Side-chain changes in a minibinder against an HPr family phosphocarrier protein

The target is an HPr family phosphocarrier protein from Lachnospiraceae.

Target sequence: MKKESIEILAPEGLHARPAGVIVKEAAKFASEIKLAKGAKEVNAKKLISVLSLGAKKGEVVVLTVEGADEDAAFDKIKTLILEAE

Starting binder sequence: SIVDELIEKARKSTYKKVKKVFPLLDKKMIKKILKKVVKKAKKKVKKKLKKSKKPLKKEKIKEIVEEEFEDVLADHVLEFEEKERKVRKKLNQ

Computed backbone of the complex, before any changes:
């Protein structure tokens, strides 16, 4: 299991465009992938759930990845979150 | 069919979530976009199942439906956002 806090740098947060990219990429991995903000935790493979976090610029999300391909999944999804525009 | 049932379940679940995330969208706007998603997702699922000549277990069919539905939904998410932005702009006038 890999778990890390990541600051949202995207000017409009994890809105529809970056959320769509994250979800499509997350779907390629077998690992369980979760995103949390505060007490709310969602499956990162479910688009509308990711949007429901309402993660804005400057807020911190917790990325949790667990599975056979967790290292590759964690690195890829973390990168997509940090590079979101 | 099992595919039709699973697609309808995904649509209903997604409708409830979309209404919460995009509260300014009315029922008609949400259903119009989801109709496109359902149509395209069903086509992709049926194409994938056709390549498998063996009967697939229900859980595998469910996995395929959920994956394809979410993939197509992601391709259309900007339509929900753009529609709500236009509604919000009119309300702020």
């Amino acid at each position: 299991m890999k778990k890390e806090s990541i600051e949202i740098l995207a000017p409009e947060g994890l809105h529809a465009r970056p959320a769509g990219v994250i979800v499509k990429e997350a779907a390629k991995f077998a690992s369980e992938i979760k995103l949390a903000k505060g007490a709310k935790e969602v499956n990162a493979k479910k688009l509308i759930s990711v949007l429901s976090l309402g993660a804005k610029k400057g807020e911190v999300v917790v990325l949790t990845v667990e599975g056979a391909d967790e290292d590759a999944a964690f690195d890829k999804i973390k990168t997509l979150i940090l590079e979101a525009e | 069919s099992i595919v039709d049932e699973l697609i309808e379940k995904a649509r209903k679940s997604t409708y409830k979530k979309v209404k919460k995330v995009f509260p300014l969208l009315d029922k008609k706007m949400i259903k119009k976009i989801l109709k496109k998603v359902v149509k395209k997702a069903k086509k992709k699922v049926k194409k994938k199942l056709k390549k498998s000549k063996k009967p697939l277990k229900k859980e595998k069919i469910k996995e395929i439906v959920e994956e394809e539905f979410e993939d197509v939904l992601a391709d259309h998410v900007l339509e929900f956002e753009e529609k709500e932005r236009k509604v919000r702009k009119k309300l702020n006038q």

Every structure and outcome here is a computed prediction, untested by experiment.

Problem 1. The starting binder is the first template, the best design so far, on which changes are made. What does V18I do in its first helix?

Solution. It performs about the same in silico and is not kept. Valine and isoleucine both rest against target Ile48, and the extra carbon seems to add little to this hydrophobic contact.

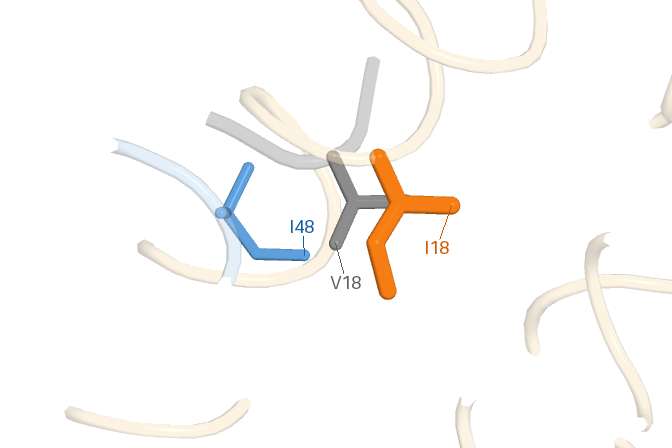
V18I beside target Ile48, with the old side chain in gray, the new one in orange and the target in blue. Each close-up shows one of several predicted models, with close polar atoms joined by dashes; only those that persist from model to model count as bonds in the text.

Problem 2. How do E66K, E70R and D71T fare together in the binder's third helix?

Solution. They underperform badly in silico. In the template, Glu66 grazes target Lys46, Glu70 lies against that lysine and hydrogen-bonds to the backbone of target Leu47, and Asp71 forms a salt bridge with target Lys24. The variant cannot be placed reliably. Losing three acids and adding two bases near these lysines plausibly causes repulsion.

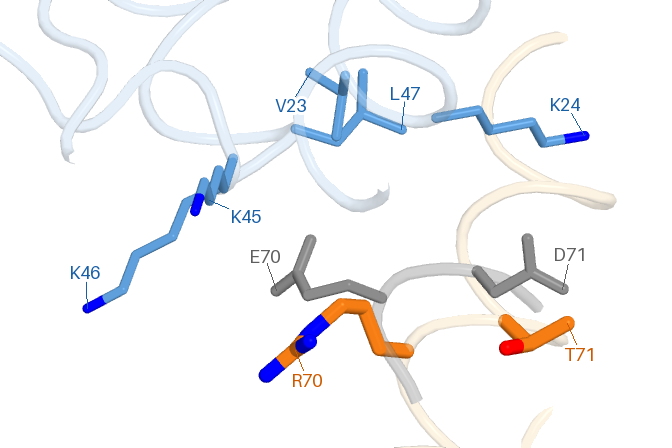
E70R and D71T with target Lys24, Lys46 and Leu47.

Problem 3. What follows from S52A, in a binder loop?

Solution. The variant roughly ties with the template in silico and is set aside. Neither side chain makes lasting contact with the target, which probably explains why the hydroxyl is dispensable.

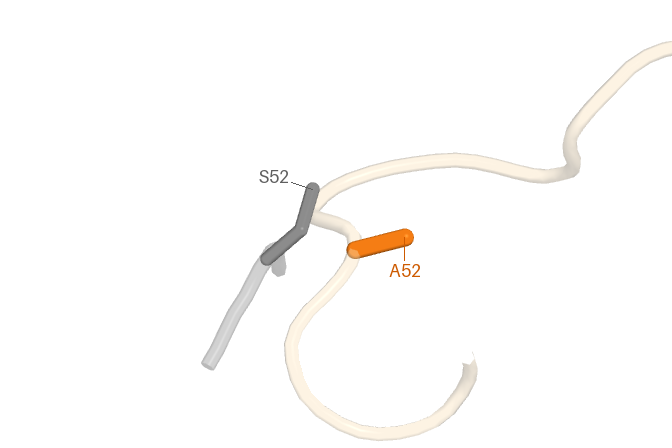
S52A, with no target residue near enough to draw.

Problem 4. What happens with E66D and E81H, both in the third helix?

Solution. In silico, the pair underperforms. Either acid at binder position 66 only brushes target Lys46. Binder Glu81 lies against target His15 and Ala16, hydrogen-bonding to the former and to the backbone of the latter, whereas His81 keeps only the packing with Ala16. The lost bonds are the likelier cause, though the trial does not separate the changes.

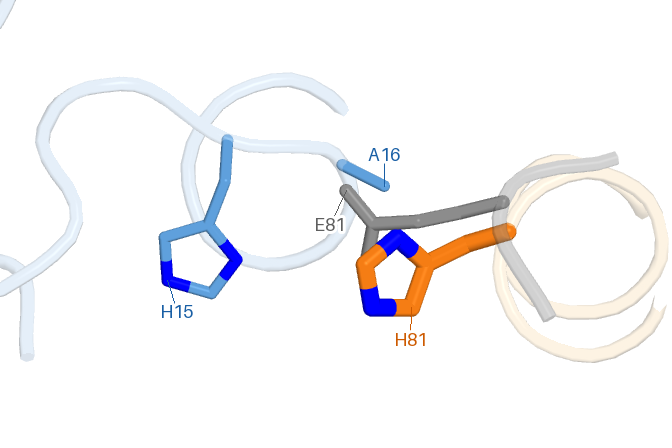
E81H with target His15 and Ala16.

Problem 5. How does V18Y, in the first helix, compare with the template?

Solution. It underperforms in silico. Tyrosine still meets target Ile48, but binder Val21 loses its contact with target Ser52. The bulky ring may nudge this stretch of helix away from the surface.

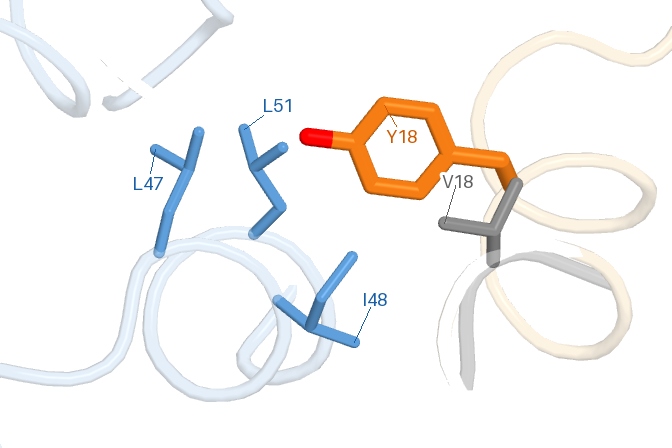
V18Y with target Leu47, Ile48 and Leu51.

Problem 6. What is the effect of E70Q in the third helix?

Solution. This variant outperforms the template in silico and replaces it. Like glutamate, glutamine lies against target Lys46 and hydrogen-bonds to the backbone of target Leu47. Elsewhere, binder Lys17 gains a hydrogen bond to target Ser49. A neutral amide may be easier to bury against backbone than a charge, even with a lysine nearby.

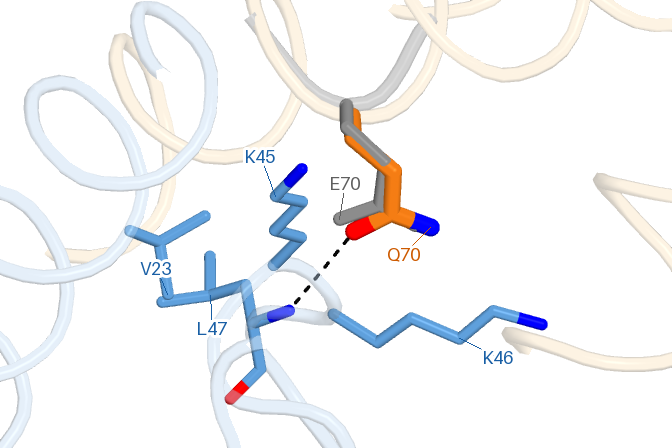
E70Q with target Lys45, Lys46 and Leu47.

Problem 7. What comes of V21H in the first helix with F22H in the adjoining loop?

Solution. The design underperforms by a wide margin in silico. Binder Val21 had touched target Ile48, Leu51 and Ser52, with binder Phe22 also covering that leucine. The variant has no dependable bound arrangement, suggesting that two polar rings suit this largely greasy patch poorly.

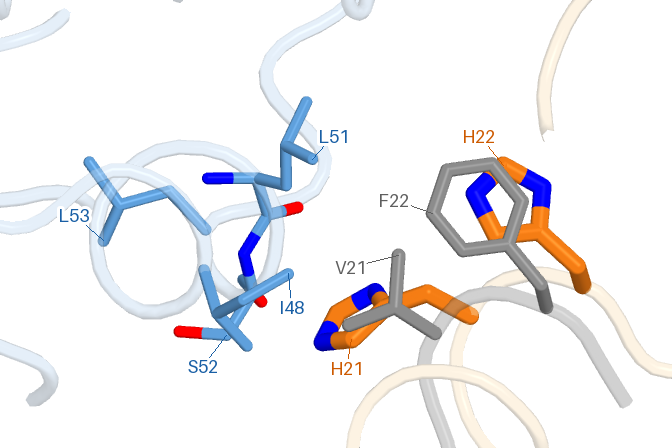
V21H and F22H with target Ile48, Leu51 and Ser52.

Problem 8. How does the first helix take K17R?

Solution. Arginine underperforms lysine in silico. It stays against target Ile48 but loses the hydrogen bond to target Ser49, perhaps because its broad, flat tip fits less well. A new salt bridge between binder Arg85 and target Glu12 apparently fails to compensate.

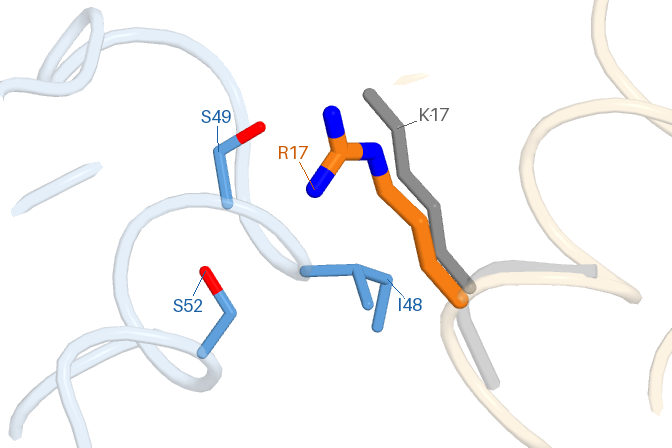
K17R with target Ile48, Ser49 and Ser52.

Problem 9. What does Q70Y do in the third helix?

Solution. It underperforms severely in silico. Binder Gln70 had fitted against target Lys46 and bonded to the backbone of target Leu47, and with tyrosine the binder's placement becomes uncertain. A large, rigid ring probably cannot reproduce that close polar fit.

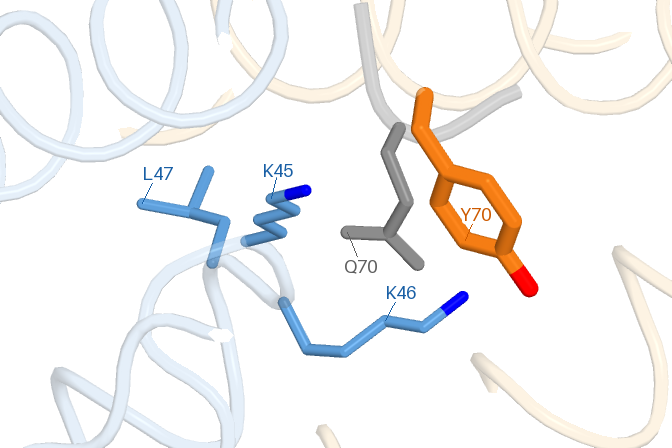
Q70Y with target Lys45, Lys46 and Leu47.

Problem 10. How does K12E in the first helix fare with Q70E and L78P in the third?

Solution. Together they greatly underperform in silico. Binder position 12 has no stable target contact either way. Glu70 keeps the contacts of Gln70 but reverses an earlier gain, and Pro78 loses leucine's hold on target Ala16 and Arg17. Binder Val21, Phe22 and Leu73 also part from target Ile48, Leu51 and Leu47, respectively. Such widespread loosening could reflect proline distorting the helix.

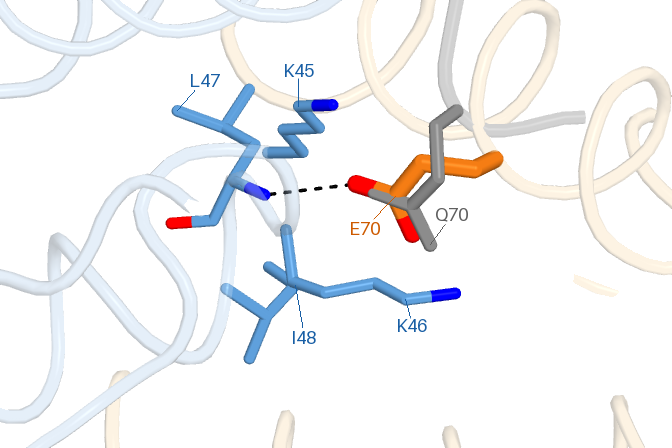
Q70E with target Lys46, Leu47 and Ile48.

Problem 11. What results from F22M, in the loop after the first helix?

Solution. The change underperforms in silico. Phenylalanine sits against target Leu51, which methionine only skims, and binder Leu78 loses contact with target Ala16. The ring likely offers a broader, firmer surface than the flexible chain.

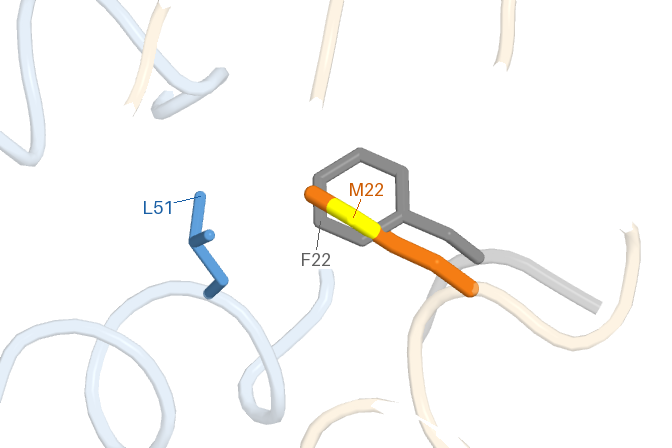
F22M beside target Leu51.

Problem 12. What happens when the third helix receives D71E, L73F and E81Q?

Solution. In silico, the variant underperforms heavily. The template's Asp71 pairs with target Lys24, its Leu73 nestles against target Leu47 and Ile48, and its Glu81 bonds to target His15 and Ala16. No trustworthy complex emerges afterward, so added length, added bulk and lost charge all remain possible causes.

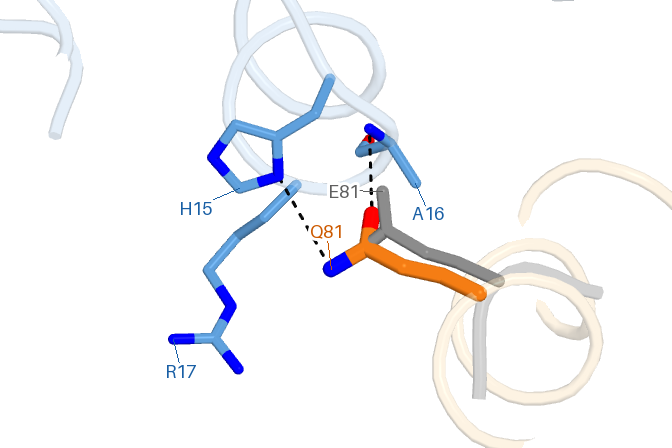
E81Q with target His15, Ala16 and Arg17.

Problem 13. How do the third-helix changes L73I and D75Y compare with the template?

Solution. They markedly underperform it in silico, leaving the binder without a reliable position. Tyrosine cannot replace the salt bridge from binder Asp75 to target Lys24, and isoleucine branches differently from the leucine that met target Leu47 and Ile48. Either change could be responsible.

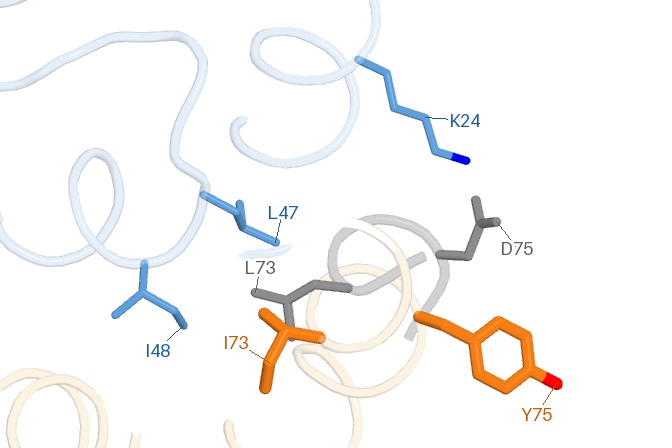
L73I and D75Y with target Lys24, Leu47 and Ile48.

Problem 14. What is the effect of V18M in the first helix?

Solution. Methionine underperforms valine in silico. Both touch target Ile48, so the contacts do not explain the result. Since isoleucine is tolerated and tyrosine is not, a compact, beta-branched shape may be preferred.

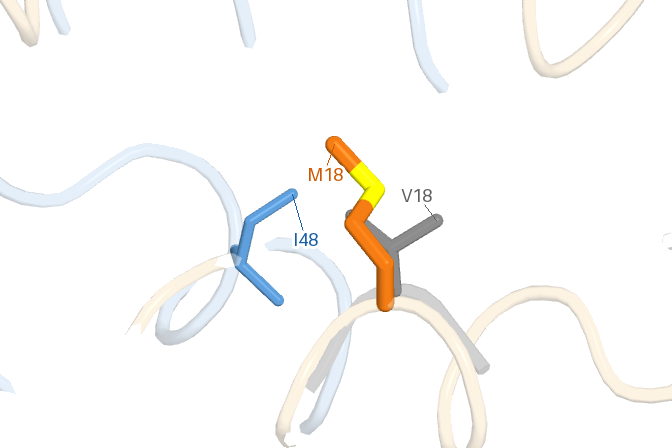
V18M beside target Ile48.

Problem 15. What comes of E67L, D71N and L78Q, all in the third helix?

Solution. The combination outperforms in silico and becomes the template. Binder Leu67 reaches target Ala27, where glutamate had no lasting contact. Binder Asn71 gives up the salt bridge and merely brushes target Lys24. Binder Gln78 keeps target Arg17 but loses Ala16, and binder Glu81 stops packing against target His15. The new hydrophobic contact, or a polar neighbor for the arginine, may outweigh these losses, but neither is tested alone.

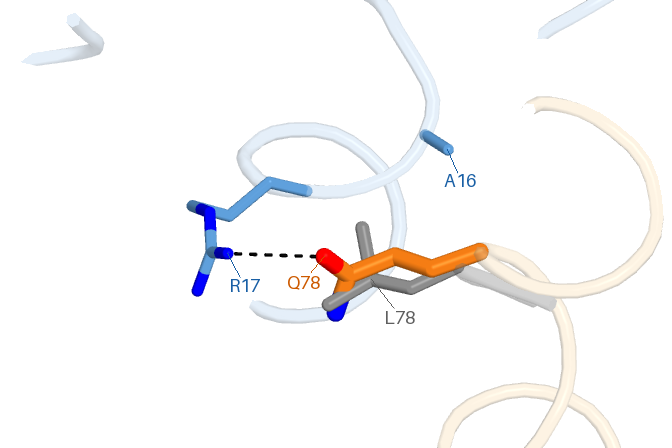
L78Q with target Ala16 and Arg17.

Problem 16. How does the loop change F22L fare with L73Y and D75E in the third helix?

Solution. The set underperforms drastically in silico, and no credible bound structure results. In the template, Phe22 covers target Leu51, Leu73 meets target Leu47 and Ile48, and Asp75 pairs with target Lys24. Reshaping all three may spoil the fit even though charge is preserved.

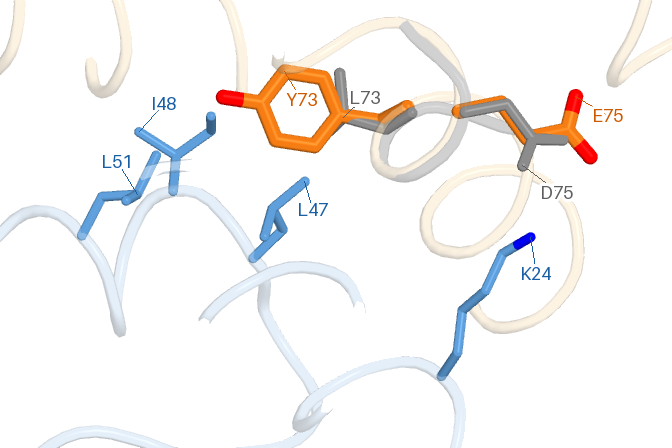
L73Y and D75E, laid onto the earlier design's pose, with target Lys24, Leu47, Ile48 and Leu51.

Problem 17. What do E66M and L67Q do in the third helix?

Solution. They come out about level in silico, so the template stands. Binder Met66 only grazes target Lys46, with which Glu66 forms a salt bridge in this template. Binder Gln67 trades leucine's packing against target Ala27 for a hydrogen bond to its backbone. The effects may cancel, or both may be small.

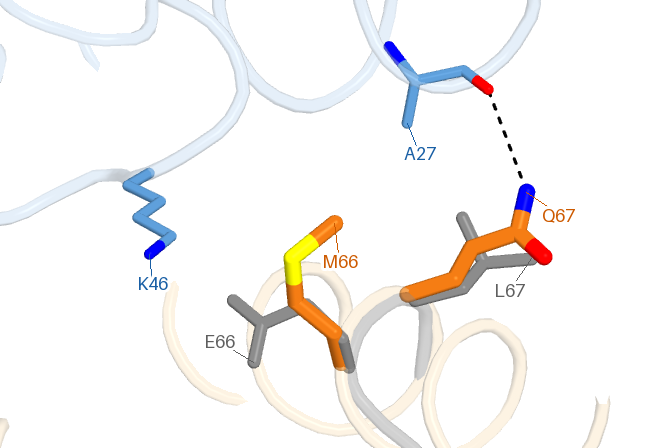
L67Q and E66M with target Ala27 and Lys46.

Problem 18. What follows from L56P in a binder loop and N71D in the third helix?

Solution. In silico the pair outperforms the template, and both changes are carried forward. Binder Asp71 restores the salt bridge to target Lys24, which asparagine hardly reached, and binder Glu81 again packs against target His15. Binder position 56 makes no lasting contact either way. The charge pair is a plausible cause, though proline might also stiffen the loop.

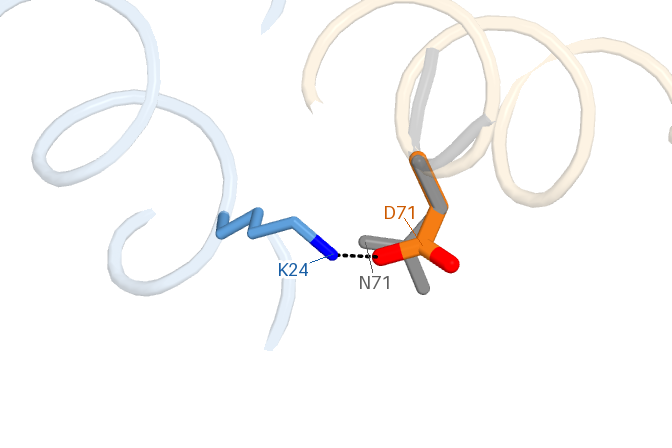
N71D beside target Lys24.

Problem 19. How does the third helix take Q70Y, D71E and D75Y?

Solution. The variant underperforms by a large margin in silico and cannot be placed with confidence. The changes alter the glutamine bonded to the backbone of target Leu47 and both aspartates paired with target Lys24. Q70Y alone is very damaging in trial 9 and may be enough here.

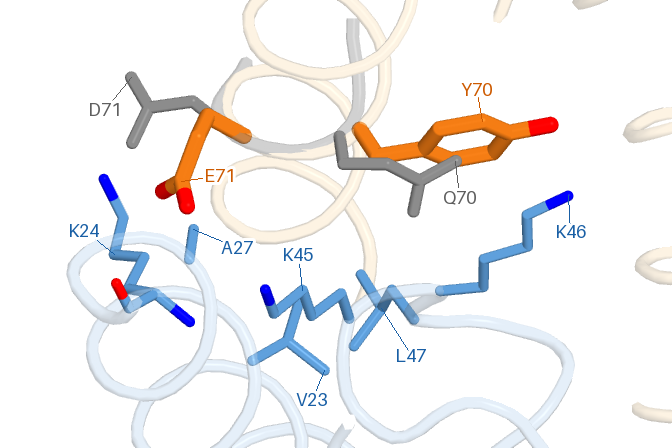
Q70Y and D71E, laid onto the earlier design's pose, with target Lys24, Lys46 and Leu47.

The best design is the template from trial 18, which differs from the start by L56P, E67L, E70Q and L78Q. It far outperforms the starting binder in silico, and its interface is predicted with confidence.

Final binder sequence: SIVDELIEKARKSTYKKVKKVFPLLDKKMIKKILKKVVKKAKKKVKKKLKKSKKPPKKEKIKEIVELEFQDVLADHVQEFEEKERKVRKKLNQ

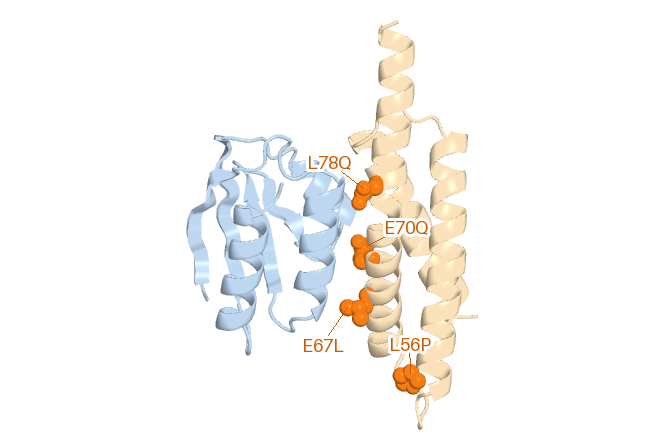
The whole final complex, with the target in pale blue, the binder in pale orange and the side chains that differ from the start as orange spheres.

The predictions favor a binder that covers target Leu47, Ile48 and Leu51 with closely fitting hydrophobic side chains: valine or isoleucine at position 18, valine at 21, phenylalanine at 22 and leucine at 73. Binder Ala74 and Val77, never varied, extend the packing toward target Gly20 and Ala16.

Around that patch, they favor polar partners of suitable length. Binder Gln70 bonds to the backbone of target Leu47 and is the only gain traced to a single change. Binder Lys17 bonds to target Ser49, binder Asp71 and Asp75 pair with target Lys24, and binder Glu81 engages target His15 and Ala16. Glutamine is accepted at binder position 78, beside target Arg17, while binder positions 52, 66 and 67 appear more permissive.

The predictions disfavor tyrosine at binder position 70 and, less strongly, tyrosine or methionine at 18, methionine at 22 and arginine at 17. On the weaker evidence of combined changes, they also argue against positive charges facing the target's lysines, histidines on the hydrophobic patch, proline within the third helix, and replacing binder Leu73, Asp75 or Glu81.